Design review of an antibody Fv against a bS18 acetyltransferase

The binder covers a patch of strands, adjoining loops and one side of a helix on the [ribosomal protein bS18]-alanine N-acetyltransferase from Zetaproteobacteria. This surface mixes aliphatic and aromatic side chains with glutamines and glutamates.

Target sequence: MGLNYRSGTIDDIEHVFRLSRLVLDEAWSKNVMLQSLQVGYDLYVCYQETMLAGYVLSQDILLETQIMQVCVHQDVRGMGVGKTLMLMLMQDKQDADELMLEVRSSNALAQGFYAHLGFKQAGVRPNYYSKTKTKPREDAVVMVYSPA

Starting design: VH: DVQLQESGPSLVKPSQTLSLTCSVTGDSIILHAWSWIRKFPGNRLEYMGYVLLLGNTYYNPSLKSRISITRDTSKNQYYLDLNSVTTEDTATYYCANVLGSYWGQGTLVTVSA VL: DIVLTQSPATLSVTPGNSVSLSCRASQSVSNYLHWYQQKSHESPRLLIKYASQSVSGIPSRFSGSGSGTDFTLSINSVETEDFGMYFCQQGLTYYITFGGGTKLEIK

Modelled complex:
Amino acid sequence: MGLNYRSGTIDDIEHVFRLSRLVLDEAWSKNVMLQSLQVGYDLYVCYQETMLAGYVLSQDILLETQIMQVCVHQDVRGMGVGKTLMLMLMQDKQDADELMLEVRSSNALAQGFYAHLGFKQAGVRPNYYSKTKTKPREDAVVMVYSPA
Amino acid sequence: DVQLQESGPSLVKPSQTLSLTCSVTGDSIILHAWSWIRKFPGNRLEYMGYVLLLGNTYYNPSLKSRISITRDTSKNQYYLDLNSVTTEDTATYYCANVLGSYWGQGTLVTVSA
Amino acid sequence: DIVLTQSPATLSVTPGNSVSLSCRASQSVSNYLHWYQQKSHESPRLLIKYASQSVSGIPSRFSGSGSGTDFTLSINSVETEDFGMYFCQQGLTYYITFGGGTKLEIK
């Protein structure tokens, strides 16, 4: 069965919320996720039939696009879902000065993924990530992409 | 129903650090970019600086060495620290989101000996 | 460093008349120019974004025009609640600045 990519809407929030709880260490509440779209965040989704395979959530502020969440369901990892979602966002945001994201300093796989998309390390935020049940307090690596 | 409330001292002595808190209710601070703006006697506004969604900051060059804007998402608050104040820093201080749709009511801070 | 010059500094008007407030930038800000109102004892309120875009909850008598360096806020048929300060703000650069303001007062 194929993968279907499109812009997301408020109707996708229930699926997005459930996937975020499976993937993210500190998932937003469903109400906060709903509010994000109401205040103008951009959502990109990928479905395999009725299952949400992945999503990306971003917001444009001034001259930057800030990429807030990137989630891919475990069952479709390695199928290029994250890459395709990011390329959709990057194509939509060609007019931004920079696209920015943050990733845990220990997460070398994500850093390598973003680097292959053309993001470059621009800095480190000490002790940015709070301690979770499974992870210590940790630095964030700031990565940026400058559209041509 | 988003509400912003500034809090902190109303009187600060020269050379001290002015520290203000903005408490946000009705929405999570992680959803917005946040700024500090001040109004001087004589109705002049100054955009002091802001913090974007991912924590990167931009400060007015005239304040760059003295200003710090930080956040605490667990408390739903963000902060202004302005070092080495002088009487010229006497103003009403506002917190606001960068898009300008939410504003606090403002707090007057007087810098005097 | 982008300087915004607002004119006139004070504008006296009889309710019911229309007015235009000017903002001029020292260099082009494209359409990254926003307008705010601040009444006495109140916080600023966003009126117009991106030179001419409406803002939800703002009366339609407020409109904006211009691009580049010359911008105008128009108030059609001024009401008594409109008196106060008006500021332009540029956001083309990361170093956001305000104009000096125009005071709108009753004639």
């Amino acid at each position: 069965m194929g993968l279907n990519y499109r812009s997301g809407t408020i109707d996708d929030i229930e699926h997005v919320f459930r996937l975020s709880r499976l993937v993210l260490d500190e998932a937003w509440s469903k109400n906060v996720m709903l509010q994000s779209l109401q205040v103008g965040y951009d959502l990109y989704v990928c479905y395999q039939e009725t299952m949400l395979a992945g999503y990306v959530l971003s917001q444009d502020i001034l001259l930057e696009t800030q990429i807030m969440q990137v989630c891919v369901h475990q069952d479709v990892r390695g199928m290029g879902v994250g890459k395709t979602l990011m390329l959709m966002l990057m194509q939509d945001k060609q007019d931004a000065d920079e696209l920015m994201l943050e990733v845990r300093s220990s997460n070398a796989l994500a850093q390598g993924f973003y680097a292959h998309l053309g993001f470059k390390q621009a800095g480190v935020r000490p002790n940015y990530y709070s301690k979770t049940k499974t992870k210590p307090r940790e630095d964030a690596v700031v990565m940026v992409y400058s559209p041509a | 129903d988003v509400q912003l409330q500034e809090s902190g001292p109303s009187l600060v002595k020269p050379s001290q650090t002015l520290s203000l808190t903005c408490s946000v209710t009705g929405d999570s601070i992680i959803l917005h970019a946040w700024s500090w703006i001040r109004k001087f006697p004589g109705n002049r506004l100054e955009y002091m600086g802001y913090v974007l969604l991912l924590g990167n900051t931009y400060y007015n060059p005239s304040l760059k060495s003295r200003i710090s804007i930080t956040r605490d998402t667990s408390k739903n608050q963000y902060y202004l620290d302005l070092n080495s104040v002088t009487t010229e820093d006497t103003a009403t201080y506002y917190c606001a989101n960068v898009l300008g749709s939410y504003w606090g009511q403002g707090t007057l801070v007087t810098v005097s000996a | 460093d982008i300087v915004l010059t607002q004119s006139p500094a004070t504008l006296s008007v009889t309710p019911g008349n229309s007015v235009s407030l000017s903002c001029r930038a020292s260099q082009s800000v494209s359409n990254y120019l926003h307008w705010y109102q601040q009444k006495s004892h109140e916080s600023p309120r966003l009126l117009i974004k991106y030179a001419s875009q409406s803002v939800s909850g703002i009366p339609s008598r407020f409109s904006g025009s211009g691009s580049g360096t010359d911008f105008t806020l128009s108030i059609n048929s001024v009401e008594t609640e409109d008196f106060g300060m008006y500021f332009c703000q540029q956001g083309l650069t990361y170093y956001i600045t305000f104009g000096g303001g125009t005071k709108l007062e009753i004639k």

Binder residues carry H: for the heavy chain or L: for the light chain, and target residues have no prefix. Numbering runs sequentially along each chain and follows no antibody scheme. All structures and mutation effects described here come from computational prediction, and none is measured. Each variant is made from, and compared with, the best design so far, called the parent.

The first variant, H:S28P, replaces a CDR-H1 serine that only grazes V32 on the target helix. The predicted effect is strongly negative, and the serine stays. The variant cannot be placed on the target with confidence, so there are no new contacts to examine. Proline may force a backbone shape that this part of the loop cannot accommodate.

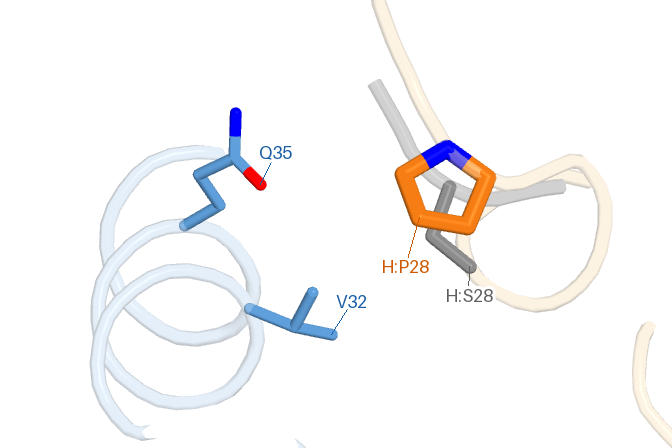
H:S28P is shown with the old side chain in gray, the new one in orange and target residues V32 and Q35 in blue. Dashes in these pictures mark polar contacts in a single prediction; the discussion ignores those that don't recur across predictions.

H:L31D and H:L54W are made together. In CDR-H1, H:L31 lies against W28, V32, Q35, S36 and Y41, with a backbone hydrogen bond to Y41. In CDR-H2, H:L54 nestles among Q66, M68, M100, L101 and E102, with backbone hydrogen bonds to Q66, R125 and Y128. The pair brings a large predicted loss and is dropped. No reliable binding arrangement emerges. Aspartate may be costly to bury beside aromatic rings, and tryptophan may overfill the other site, but the two effects cannot be separated.

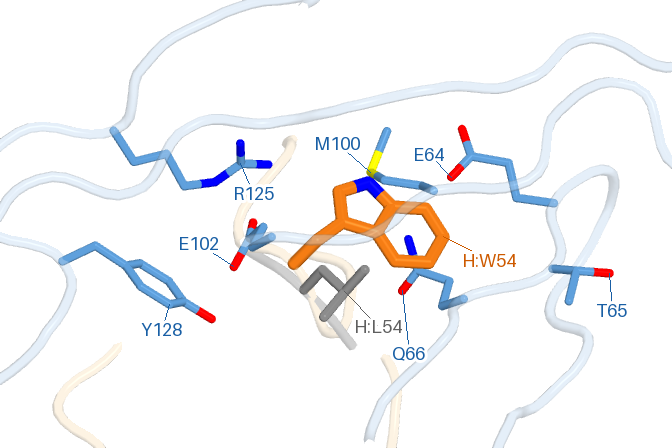
H:L54W is laid onto the parent's pose among E64, T65, Q66, M100, E102, R125 and Y128.

L:G91D adds a side chain in CDR-L3, where glycine makes only marginal contact with L62. The calculation favors it, and it becomes the parent. The aspartate now rests against L62. No hydrogen bond or salt bridge to the target appears, so the benefit may come from filling space beside this loop leucine more than from the charge.

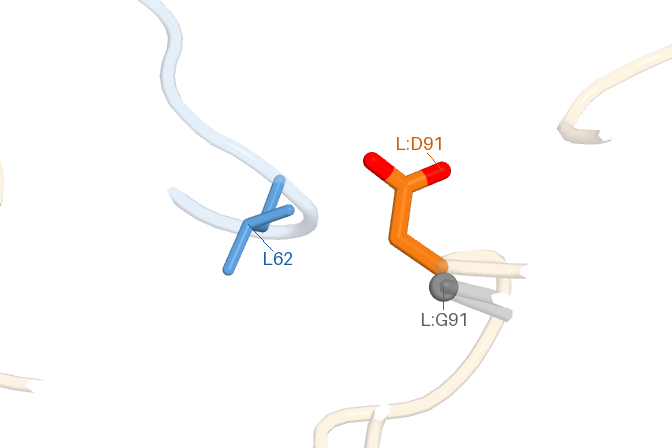
L:G91D is shown next to target residue L62.

H:L54D changes the CDR-H2 leucine that contacts Q66, M68, M100, L101 and E102 and has a backbone hydrogen bond to Q66. This variant is a far poorer predicted binder, so leucine is retained. Its placement on the target is uncertain. Aspartate is not far from leucine in shape, which suggests a chemical mismatch: a carboxylate would lose water beside the methionines and face repulsion from E102.

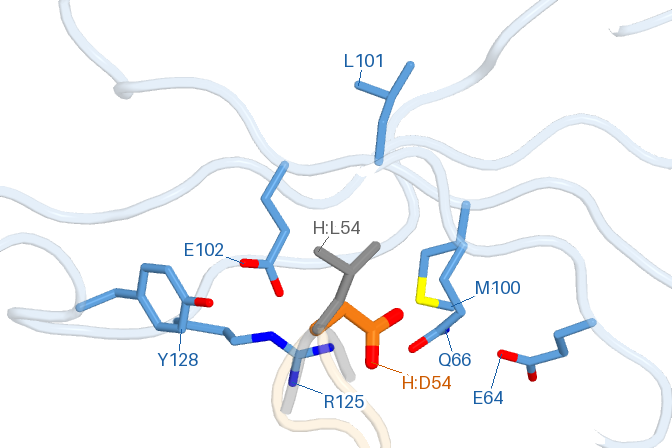
H:L54D is overlaid on the parent's pose with E64, Q66, M100, L101, E102, R125 and Y128.

In CDR-L1, L:Y32R replaces a tyrosine that has no consistent contact with the target. The result is a predicted gain, and the mutation is carried forward. Arginine donates a hydrogen bond to the backbone of L62. Its long, flexible side chain probably reaches a target loop that the tyrosine could not engage.

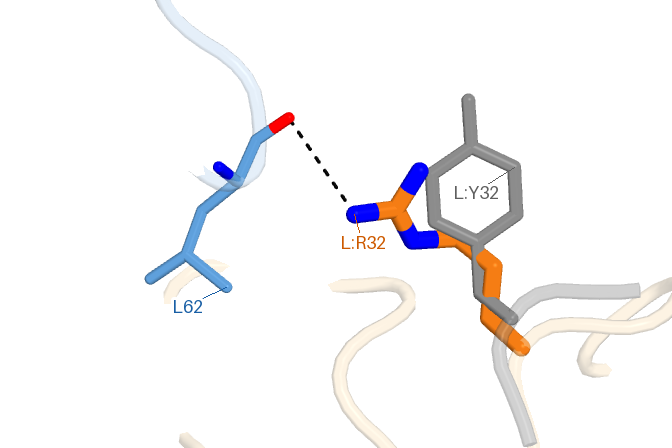
L:Y32R is drawn with target residue L62.

H:L52Y puts an aromatic ring in place of a CDR-H2 leucine that leans on I61, E64 and Q66. The predicted effect is negative, and the parent stands. Tyrosine keeps those contacts, adds L62 and hydrogen-bonds to the backbone of I61 and L63, while H:L53 picks up Y41. These richer contacts do not explain the loss, although fitting the larger ring against the strands might strain the loop.

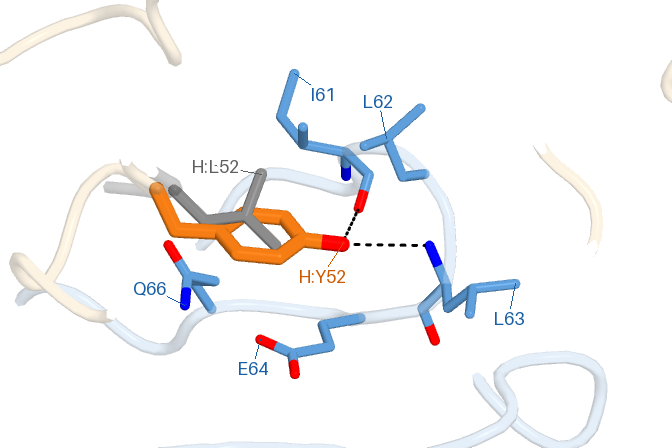
H:L52Y appears alongside I61, L62, L63, E64 and Q66.

H:L53P alters the neighboring leucine, which touches Q59, I61, Q66 and M68 and forms a backbone hydrogen bond to Q66. The variant is a better predicted binder and becomes the parent. Proline retains only the M68 contact, while H:L31 gains a backbone hydrogen bond to Q59. A plausible reading is that the ring holds CDR-H2 in a useful shape, which outweighs the contacts given up.

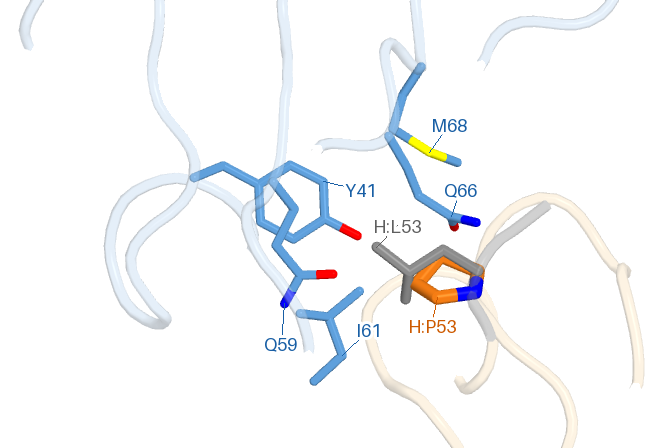
H:L53P is shown among Y41, Q59, I61, Q66 and M68.

H:P53V exchanges that proline, seated against M68, for a branched residue of similar size. It is strongly disfavored by the calculation, and proline stays. Valine still meets M68 and restores the backbone hydrogen bond to Q66. Elsewhere, H:D27 hydrogen-bonds to Q35 and H:L54 gains a backbone bond to R125, while H:S28 loses V32. The contacts hardly account for so large a drop, which may reflect the loss of proline's backbone constraint.

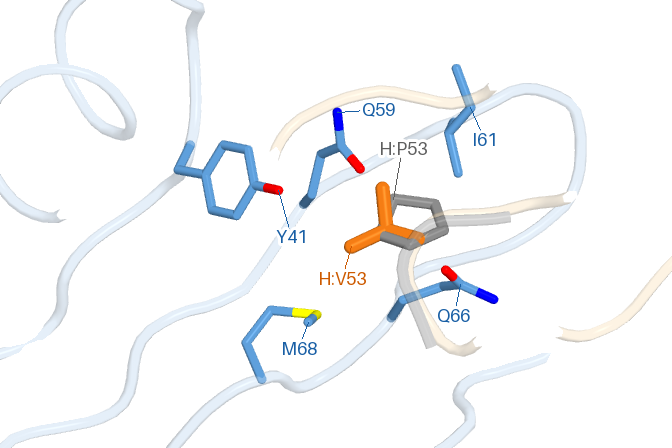
H:P53V is drawn with Y41, Q59, I61, Q66 and M68.

Another variant combines H:L31V with L:L92A. H:L31 contacts W28, V32, Q35, S36 and Y41 and has backbone hydrogen bonds to Y41 and Q59, whereas L:L92 in CDR-L3 just brushes L63. The predicted effect is positive, and both mutations enter the parent. Valine keeps W28, S36 and Y41, including the bond to Y41, and alanine remains at the fringe of L63. H:D27 now meets Q35 and L:R32 meets L63, while H:L52 loses E64. The smaller side chains may let their neighbors settle closer, but neither mutation can be credited alone.

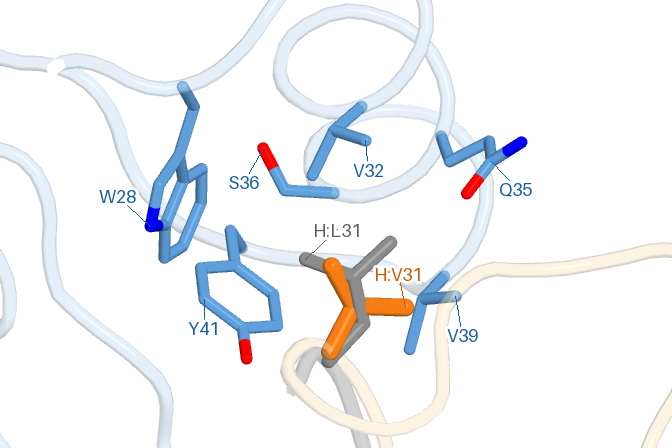
H:L31V is shown with W28, V32, Q35, S36, V39 and Y41.

H:P53L returns the original leucine to the position where proline touches only M68. A predicted loss follows, and the parent is unchanged. Leucine again contacts Q59, I61, Q66 and M68, with the backbone hydrogen bond to Q66, and L:Y94 gains a hydrogen bond to E64. The preference for proline thus holds in this background too, consistent with a role in loop shape.

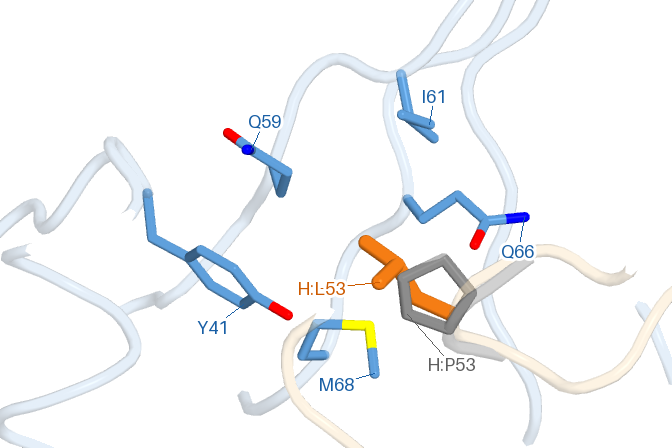
H:P53L appears beside Y41, Q59, I61, Q66 and M68.

H:P53Y places a large aromatic side chain at the same site next to M68. This variant is a poorer predicted binder and is set aside. Tyrosine spreads across Y41, Q59, I61, Q66 and M68, hydrogen-bonding to Q59 and, through its backbone, to Q66. H:V31 trades W28 for Q35, H:G55 gains a backbone bond to R125, and H:V98 reaches I61. As with leucine and valine, added contacts apparently fail to replace what proline does for the backbone.

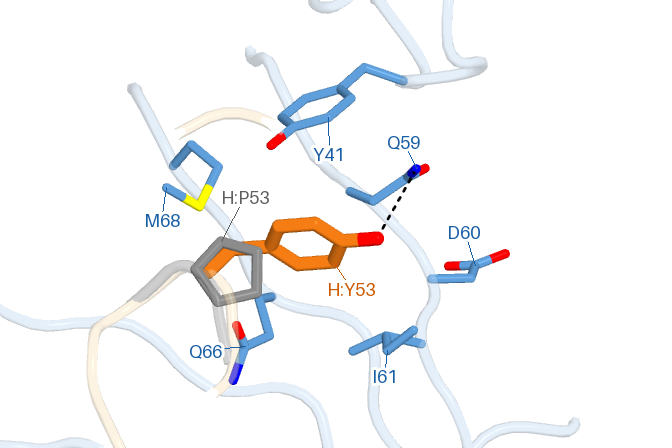
H:P53Y is shown among Y41, Q59, D60, I61, Q66 and M68.

L:R32L replaces the arginine that hydrogen-bonds to the L62 backbone and lies along L63. The calculation disfavors the change, so arginine is kept. Like the original tyrosine, leucine makes no lasting contact with the target. Reach and a polar tip seem to matter more here than hydrophobicity, even beside target leucines.

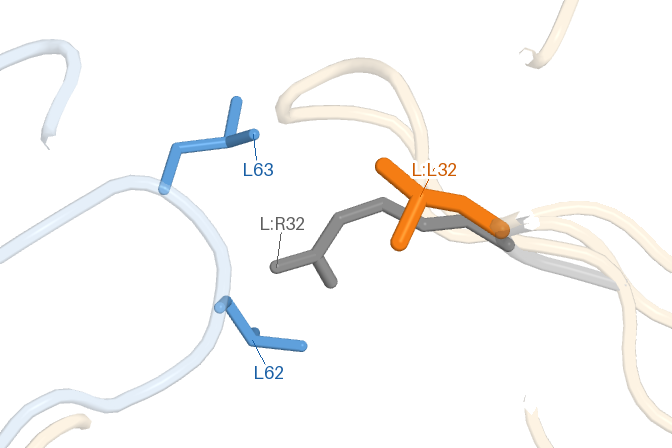
L:R32L is drawn with target residues L62 and L63.

L:Y94E introduces an acid in CDR-L3, where tyrosine rests on L63 and E64. The predicted effect is roughly neutral, and the parent keeps its tyrosine. Glutamate only skims L63, and L:R32 loses its hydrogen bond to L62. This suggests that the ring is dispensable, and that the arginine's value may not rest on that bond alone.

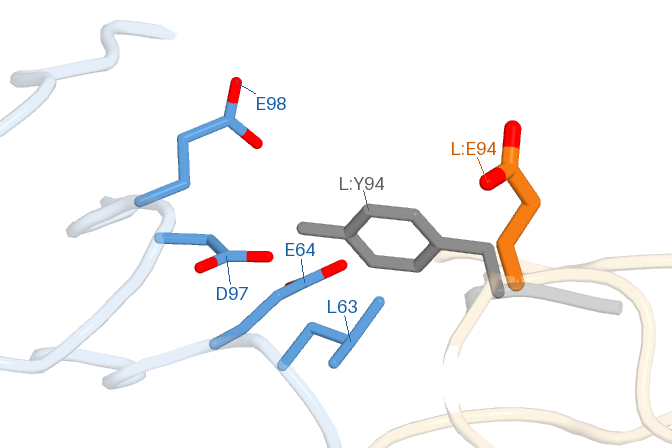
L:Y94E is shown near L63, E64, D97 and E98.

H:Y50H substitutes a smaller ring for a CDR-H2 tyrosine in contact with L62. Predicted binding is essentially unchanged, and the mutation is not adopted. Histidine also lies against L62, so either ring appears able to cover it.

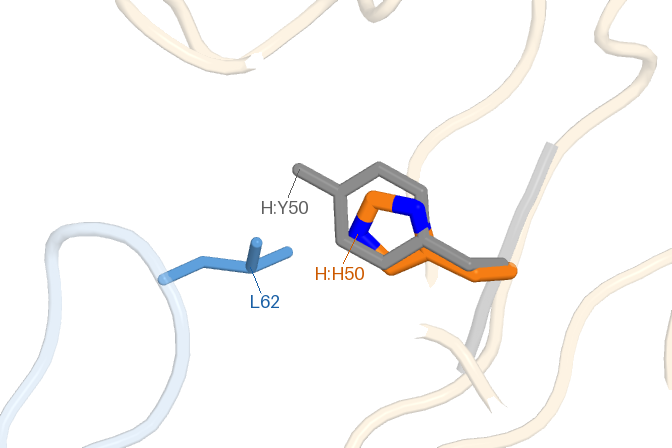
H:Y50H appears next to target residue L62.

The best design overall carries H:L31V, H:L53P, L:Y32R, L:G91D and L:L92A. It is a far better predicted binder than the starting design, and its interface is modelled with confidence.

Final design: VH: DVQLQESGPSLVKPSQTLSLTCSVTGDSIIVHAWSWIRKFPGNRLEYMGYVLPLGNTYYNPSLKSRISITRDTSKNQYYLDLNSVTTEDTATYYCANVLGSYWGQGTLVTVSA VL: DIVLTQSPATLSVTPGNSVSLSCRASQSVSNRLHWYQQKSHESPRLLIKYASQSVSGIPSRFSGSGSGTDFTLSINSVETEDFGMYFCQQDATYYITFGGGTKLEIK

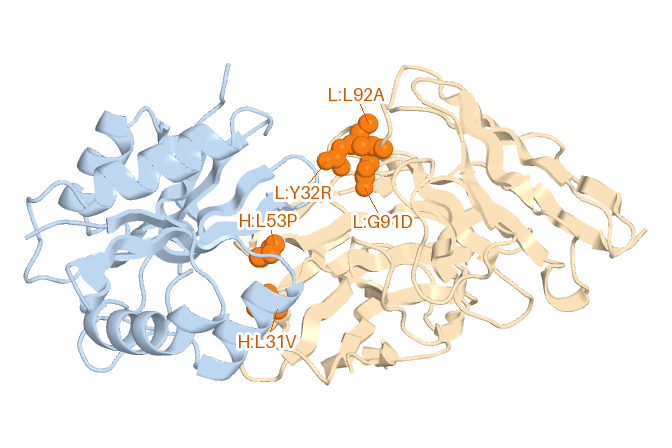
The whole final complex shows the target in pale blue, the binder in pale orange and the side chains that differ from the start as orange spheres.

The predictions favor a binder that sets CDR-H2 on the target strands, with leucine at H:52 against I61 and Q66, proline at H:53 against M68, and leucine at H:54 among M68, M100 and L101. H:N56 and H:Y58 supply hydrogen bonds to E64, though neither was varied. In CDR-H1, the favored design has serine at H:28 and an aliphatic residue at H:31 facing W28 and Y41, with valine supported only in combination with alanine at L:92. Around L62 and L63, the calculation prefers arginine at L:32 and aspartate over glycine at L:91, and it tolerates histidine at H:50 and glutamate at L:94.

The predictions argue against an acid at H:54, tyrosine at H:52, proline at H:28, leucine at L:32, and the pairing of aspartate at H:31 with tryptophan at H:54. Leucine, valine and tyrosine all fall short of proline at H:53. On these strands, a nonpolar loop of the right shape appears to count for more than additional contacts.